Interviewer: The binder covers a patch of strands and neighbouring loops on a DUF386 domain-containing protein from Eubacteriales.

The target sequence is MCQILKKNTGKRFVGNWFVLENLQNNEVKDMIYDEIINAGQYRGVHPGIDRVLEEMQKFTPDNYPKERLSLDGDNLFLLFGNYETHSPEGALTEAHQQYIDVMYMVEGTETIYVKPVSRMQKVTKPYDPSIEALLGETDADATPVRLEAGCFIVLFPQDAHAPACYAEGPAAVKKIIGKVRI

The starting design, a 66-residue minibinder, is MSEEFKEFLRKMAEYIRKNEKEEAKKLMKEKGLDALDFADVVREIKKAGYKVDMGFVSQFVAFLQQ

Structure prediction before any mutation:
């Protein structure tokens, strides 16, 4: 169960949430964090996100692919992560420009440190299309988001993130990453 | 381009295509390269004529930070 949903307030980085920039620009959306069983509440945010959230629900720890799954060429695809979490100390924060990240935890737990890209204190590698990423140091004031099994998070281009970190020590995870081209 | 660098690029391209993250990380470390250098490596792989899948590249960026 997503613990953050139970703390739903007016100033949160989790749950049903839209940032003021989205209202002013209509191009910028706030991150989303919820249980996958609530995915239907977000239909219409983006058709690629709708599709990815629907497809992610078809997989279990016992039915977990090793190869990427293309839903629409390079416009829409799933990556199947299977790894151990690592120490947040020295972790790099990344941000993307051409894809929205939709992450769904099938098994295990990780902490993702999230901060607006515009407020990153130290960018060590500016956005590079060769890797579709900007890289920087993870700031001490970044918001920890605990992604637990059965929960998903949507990270838009402005949502810089340091994924795959542990809180209590290394643990195995199976995490699907949906890539939705903007 | 030197024969050694050519072989490095070929191996890296193959590791990325096969999603062999540990082997790629080991090879980069042997050459004194880290996650911040990976973009340059991908660019050189493309210049050498190898195809690179952006989905695999993004997975490698996160893994190389470990």

What holds them together?

Designer: Mainly the binder's third and fourth helices, which lie against the target's Leu79, Leu92, Ile131 and Leu135, with salt bridges to its Arg68 and Asp128. Every structure and binding outcome here is computed, with no measurement behind it. Substitutions are always in the binder, and each round is compared with the parent sequence, the best design up to that point.

Interviewer: We begin with a loop residue that has no steady contact with the target. Good or bad for binding: Asn19→His?

Designer: Good, by prediction, so His19 joins the parent sequence. It makes no steady contact either, but the binder's Gln65 gains a hydrogen bond to the backbone of the target's Leu92, and Gln66 meets the target's Tyr83. Any benefit is presumably indirect.

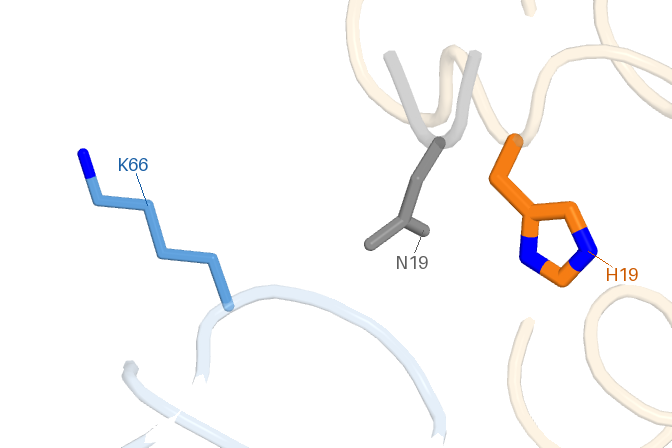
Asn19→His near Lys66, with the old side chain in gray, the new one in orange and the target in blue. These views use one predicted model apiece and draw its polar contacts as dashes; the text follows the consensus of the predictions, so the two can differ.

Interviewer: In helix 4, Val57 rests on the target's Ile131, while Gln65 lies against Leu92 and bonds to its backbone. Would Val57→Asp with Gln65→Phe make the binder better?

Designer: Probably not; it looks far worse, with no reliable bound arrangement predicted. Aspartate puts a charge against a greasy side chain, and phenylalanine cannot make glutamine's hydrogen bond. Either could be responsible.

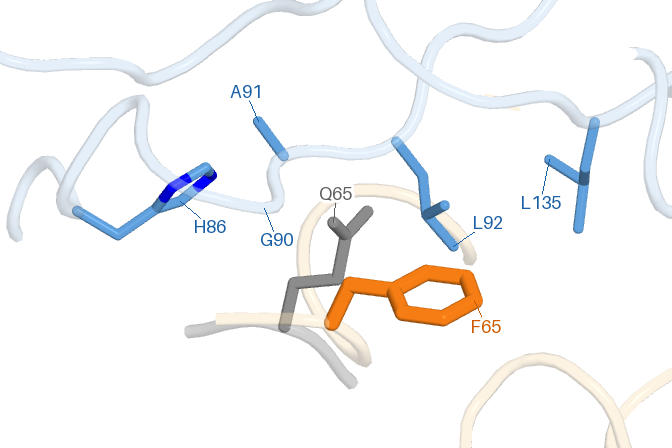
Gln65→Phe with the target's His86, Leu92 and Leu135.

Interviewer: Gln59, in the same helix, touches the target's Leu79 and Ile177. Is Gln59→Lys harmful or helpful?

Designer: Very harmful, apparently: the prediction cannot place the binder with confidence. A positive charge may be unwelcome beside those hydrophobic residues and the target's nearby Lys179.

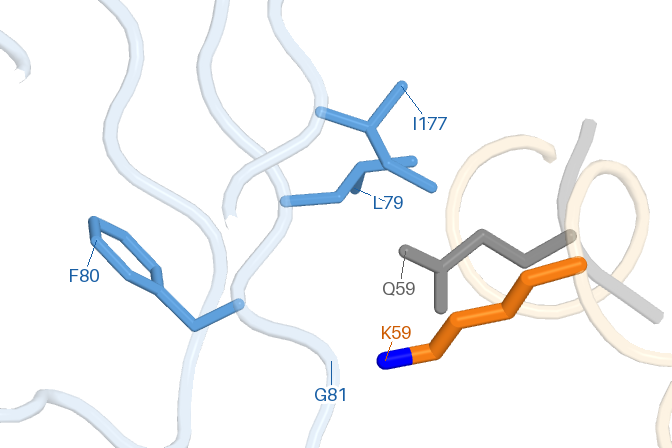
Gln59→Lys with the target's Leu79 and Ile177.

Interviewer: Take that same glutamine, against Leu79 and Ile177. Good or bad for binding: Gln59→Glu?

Designer: Neither, in the prediction, so Gln59 stays. Glutamate keeps the Leu79 contact and forms a salt bridge with the target's Lys179, but also sits near its acidic Glu94 and Asp101. Attraction and repulsion may cancel.

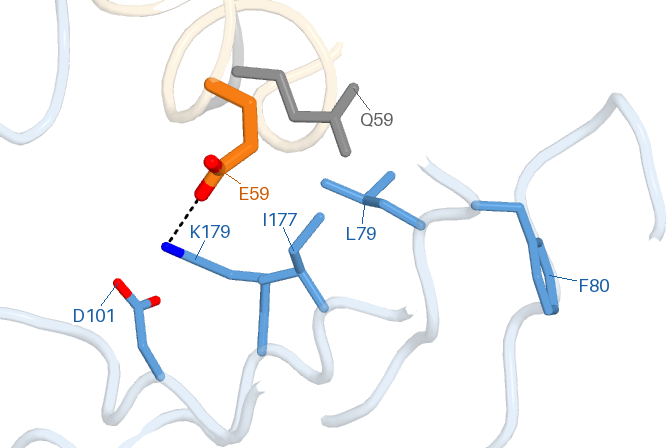
Gln59→Glu with the target's Leu79, Asp101 and Lys179.

Interviewer: Lys21, in helix 2, has no lasting target contact, and Ser58, in helix 4, only grazes Leu79, Glu94 and Lys179. Would Lys21→Gln with Ser58→Gln improve the binder?

Designer: Probably, yes, and both carry forward. Gln21 stays off the target, whereas Gln58 reaches its Tyr99, Glu132 and Lys179, hydrogen bonding to the last. The binder's Leu36 also gains Thr124, while Val42 loses Ile131. A longer polar side chain plausibly bridges a gap that serine leaves, though the two substitutions cannot be separated.

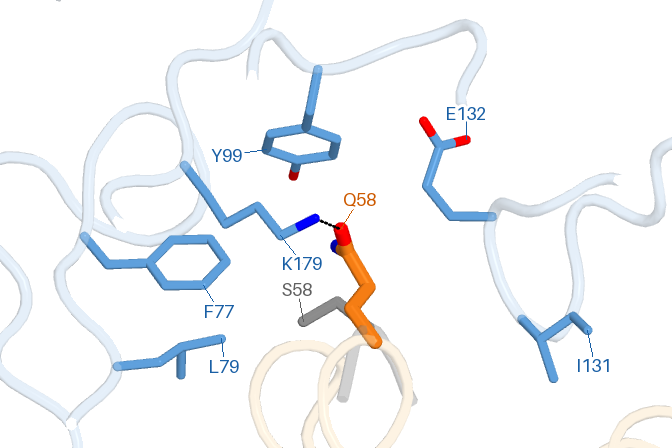
Ser58→Gln with the target's Tyr99, Glu132 and Lys179.

Interviewer: Ala39, in helix 3, sits against the target's Asp128 and Ile131. Gly55, in helix 4, brushes Arg68, Phe77 and Leu79. Is Ala39→Asn with Gly55→Leu harmful or helpful?

Designer: Very harmful, it seems, as no convincing complex is predicted. Both replace tiny residues facing the target, so either larger side chain might prevent its helix from settling close.

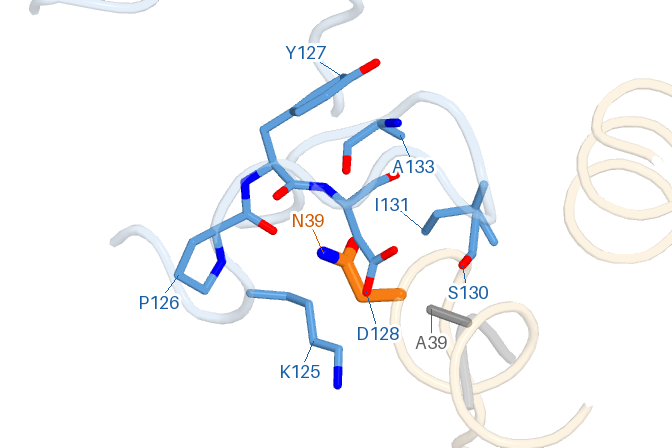
Ala39→Asn, overlaid on the parent's pose, with the target's Asp128, Ser130 and Ile131.

Interviewer: Phe56 is in helix 4 but has no consistent target contact. Good or bad for binding: Phe56→Tyr?

Designer: Neither good nor bad, as modelled, so the parent sequence stands. Tyrosine touches the target's Arg68 and Leu79 and hydrogen bonds to the Arg68 backbone, presumably through its added hydroxyl. Elsewhere, the binder's Val61 gains Ile131 and Leu36 loses Thr124. New contacts do not guarantee a net gain.

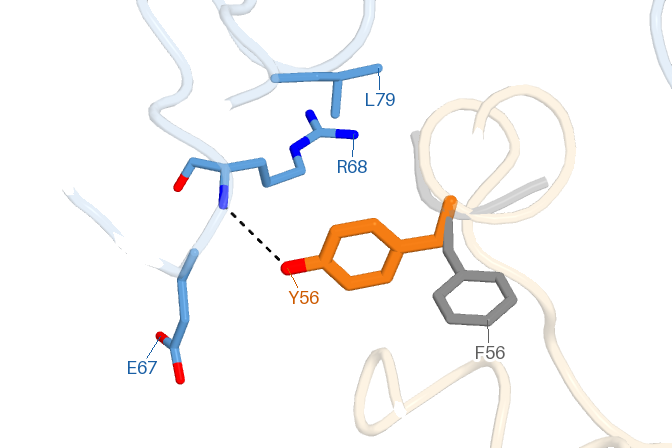
Phe56→Tyr with the target's Glu67, Arg68 and Leu79.

Interviewer: Ala62, further along helix 4, lightly touches the target's His86, Glu94 and Pro163. Would Ala62→Val make the binder better?

Designer: Probably, yes, and Val62 is kept. It skims the same residues plus Ala164. It may fill a little spare space, but such faint contacts explain little.

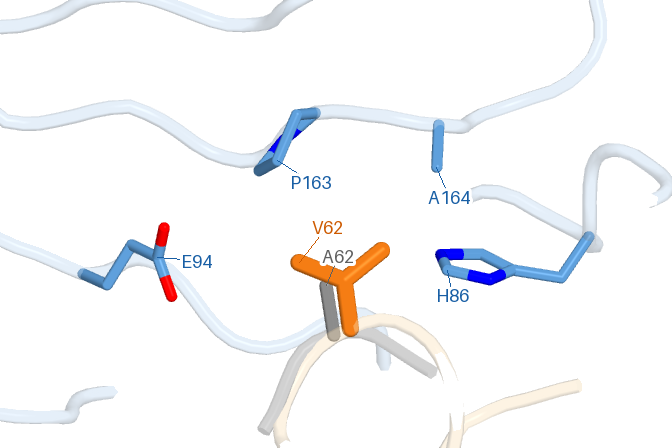
Ala62→Val with the target's His86, Glu94, Pro163 and Ala164.

Interviewer: Leu36, in helix 3, nestles among the target's Leu92, Thr124, Lys125 and Leu135. Gln66, at the binder's tail, touches Tyr83. Is Leu36→Val with Gln66→Val harmful or helpful?

Designer: Strongly harmful, the prediction suggests. Val36 retains only Lys125, although Val66 touches both Tyr83 and His86, and the binder's Ala39 picks up Lys125. Valine may be too short to reach the target's two leucines, but Val66 could share the blame.

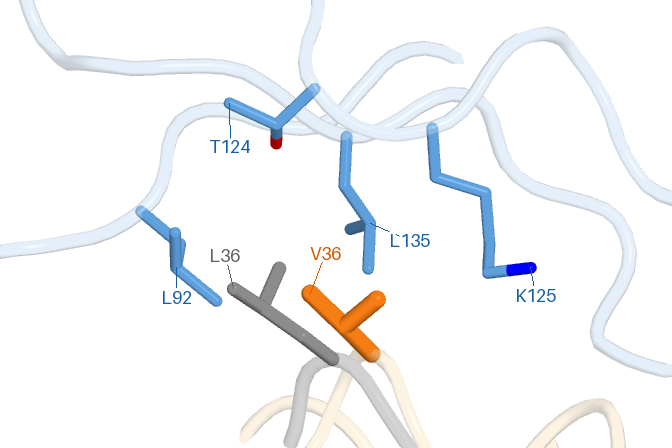
Leu36→Val with the target's Leu92, Thr124, Lys125 and Leu135.

Interviewer: Glu20, in a loop, just reaches the target's Lys66. Good or bad for binding: Glu20→Tyr?

Designer: Bad, and by a large predicted margin. Tyrosine finds no steady partner. Losing a negative charge near lysine may matter, or the loop may be disturbed, but the contacts hardly account for so big a drop.

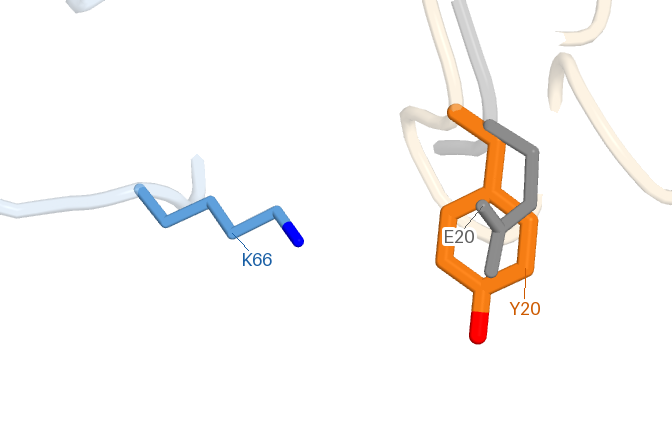
Glu20→Tyr near the target's Lys66.

Interviewer: Back to Phe56, still without a steady contact, in a parent sequence that now carries Val62. Would Phe56→Tyr make this binder better?

Designer: Probably, yes, so Tyr56 is adopted. It again touches Arg68 and Leu79 and bonds to the Arg68 backbone. The binder's Val42 regains Ile131, Lys46 bonds to the Ser130 backbone, and Asp53 presses against Arg68. Meanwhile Phe38 loses Ile131, Ala39 loses Asp128, and Gln58 stops resting on Glu132. Val62 may alter how the helix sits, though variation between predictions could also explain the different outcome.

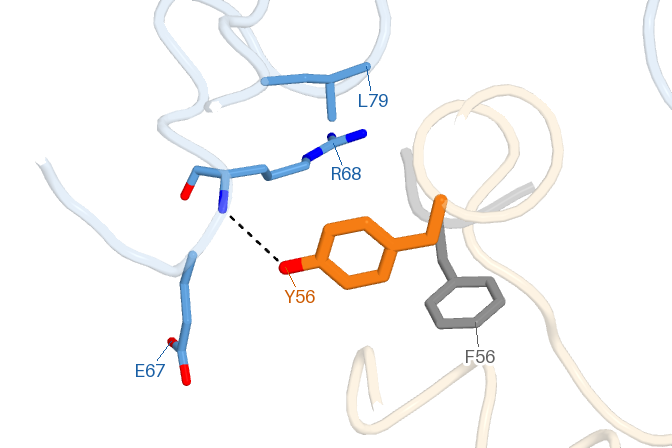
Phe56→Tyr with the target's Glu67, Arg68 and Leu79.

Interviewer: In helix 4, Met54 covers the target's Ser130, Ile131 and Glu132, and Val61 touches Leu135. Is Met54→Ile with Val61→Ile harmful or helpful?

Designer: Helpful, apparently, and both enter the parent sequence. In the model, Ile54 keeps Ile131 and Glu132, Ile61 shifts to Ile131, and the binder's Gln58 gains a hydrogen bond to the target's His96. The branched side chains may enclose Ile131 more snugly, but neither can be credited alone.

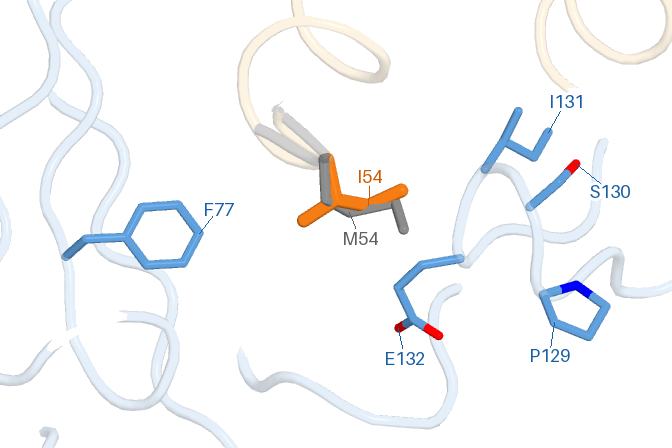
Met54→Ile with the target's Ser130, Ile131 and Glu132.

Interviewer: Arg43, in helix 3, forms a salt bridge with the target's Asp128. Good or bad for binding: Arg43→Ala?

Designer: Neither, by prediction, and Arg43 remains. Alanine loses the bridge and merely grazes Ser130. Perhaps water competes for these charges, leaving the pair worth little.

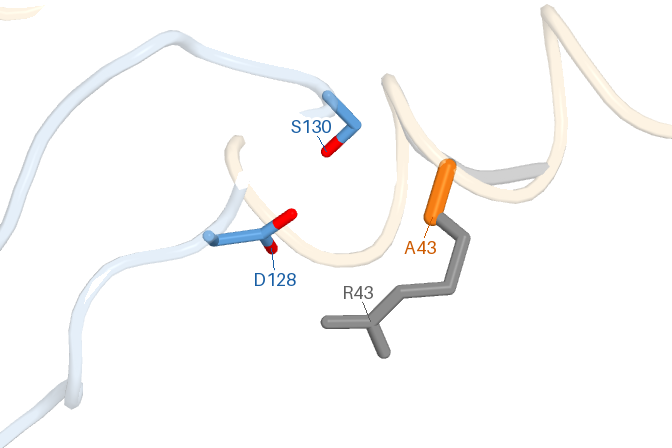
Arg43→Ala with the target's Asp128 and Ser130.

Interviewer: Gln59 now rests on the target's Leu79 alone. Would Gln59→Met make the binder better?

Designer: Probably not; it looks unchanged and is left out. Methionine keeps that contact, while the binder's Gln66 loses one with the target's Glu84. Glutamine, glutamate and methionine all seem able to cover Leu79, which fits charge being the trouble with lysine.

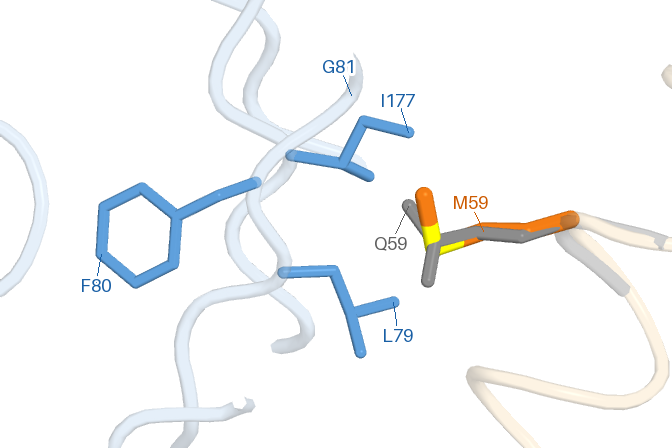
Gln59→Met with the target's Leu79 and Ile177.

Interviewer: Phe8, in helix 1, makes no steady target contact. Is Phe8→Tyr harmful or helpful?

Designer: Neither, apparently, so Phe8 stays. The modelled tyrosine is also clear of the target, and Gln66 again slips off Glu84. An extra hydroxyl seems tolerable this far from the interface.

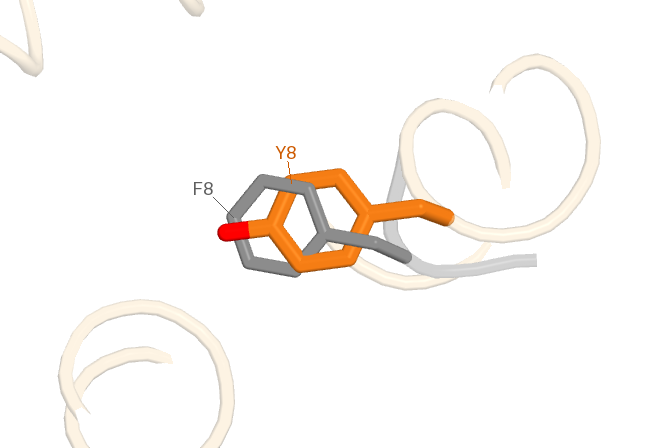
Phe8→Tyr, with no target residue close enough to show.

Interviewer: Ile16, also in helix 1, lacks a regular target contact, and Gln59 still lies on Leu79. Good or bad for binding: Ile16→Tyr with Gln59→Met?

Designer: Bad, as predicted, and neither is kept. Met59 holds on to Leu79, and Tyr16 finds no steady partner. Since Met59 alone looks neutral in this parent sequence, suspicion falls on Tyr16, whose ring may disturb the binder's own fold.

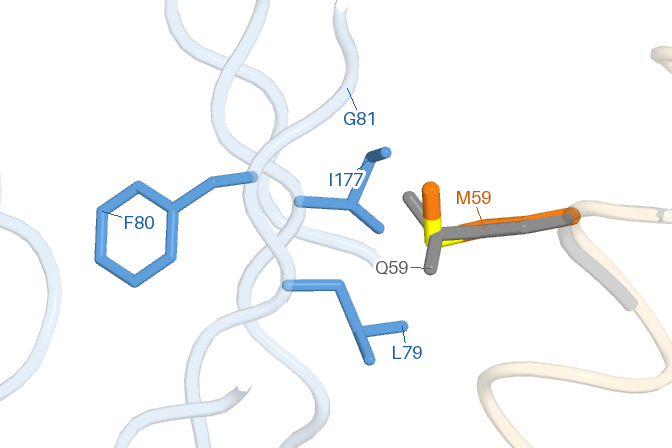
Gln59→Met with the target's Leu79, Phe80, Gly81 and Ile177.

Interviewer: Which design comes out best overall?

Designer: The one combining Asn19→His, Lys21→Gln, Met54→Ile, Phe56→Tyr, Ser58→Gln, Val61→Ile and Ala62→Val. It is predicted to be far better than the start, with a confidently modelled interface.

Its sequence is MSEEFKEFLRKMAEYIRKHEQEEAKKLMKEKGLDALDFADVVREIKKAGYKVDIGYVQQFIVFLQQ

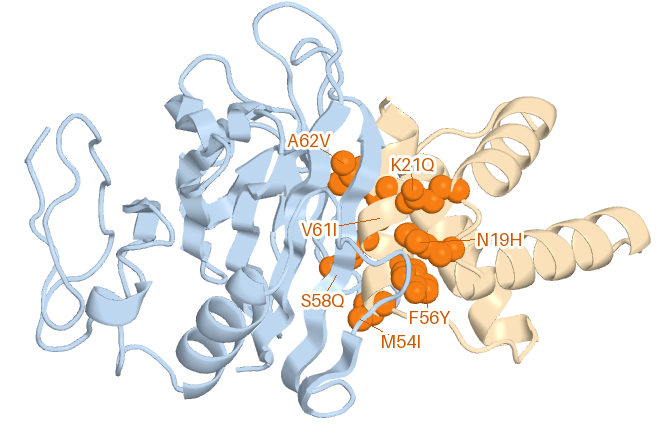
The whole final complex, with the target in pale blue, the binder in pale orange and the changed side chains as orange spheres.

Interviewer: So what does this target want from a binder?

Designer: The predictions favor hydrophobic side chains around the target's Ile131, supplied by the binder's Ala39, Val42, Ile54, Val57 and Ile61. They also favor a leucine at binder position 36, reaching the target's Leu92 and Leu135, and valine over alanine at 62.

Polar groups suit places where they find partners. The binder's Gln58 bonds to the target's His96, Lys179 and the backbone of Ile131 and Glu132, while Tyr56, Lys46 and Gln65 bond to the backbones of Arg68, Ser130 and Leu92, respectively. The binder's Asp40 and Asp53 pair with Lys125 and Arg68, though Arg43's salt bridge looks dispensable.

In the binder, the predictions argue against lysine at 59, tyrosine at 20 and probably tyrosine at 16. Less certainly, because these substitutions come in pairs, they favor keeping 39 and 55 small and glutamine at 65 and 66, and avoiding a charge at 57 or a shorter side chain at 36.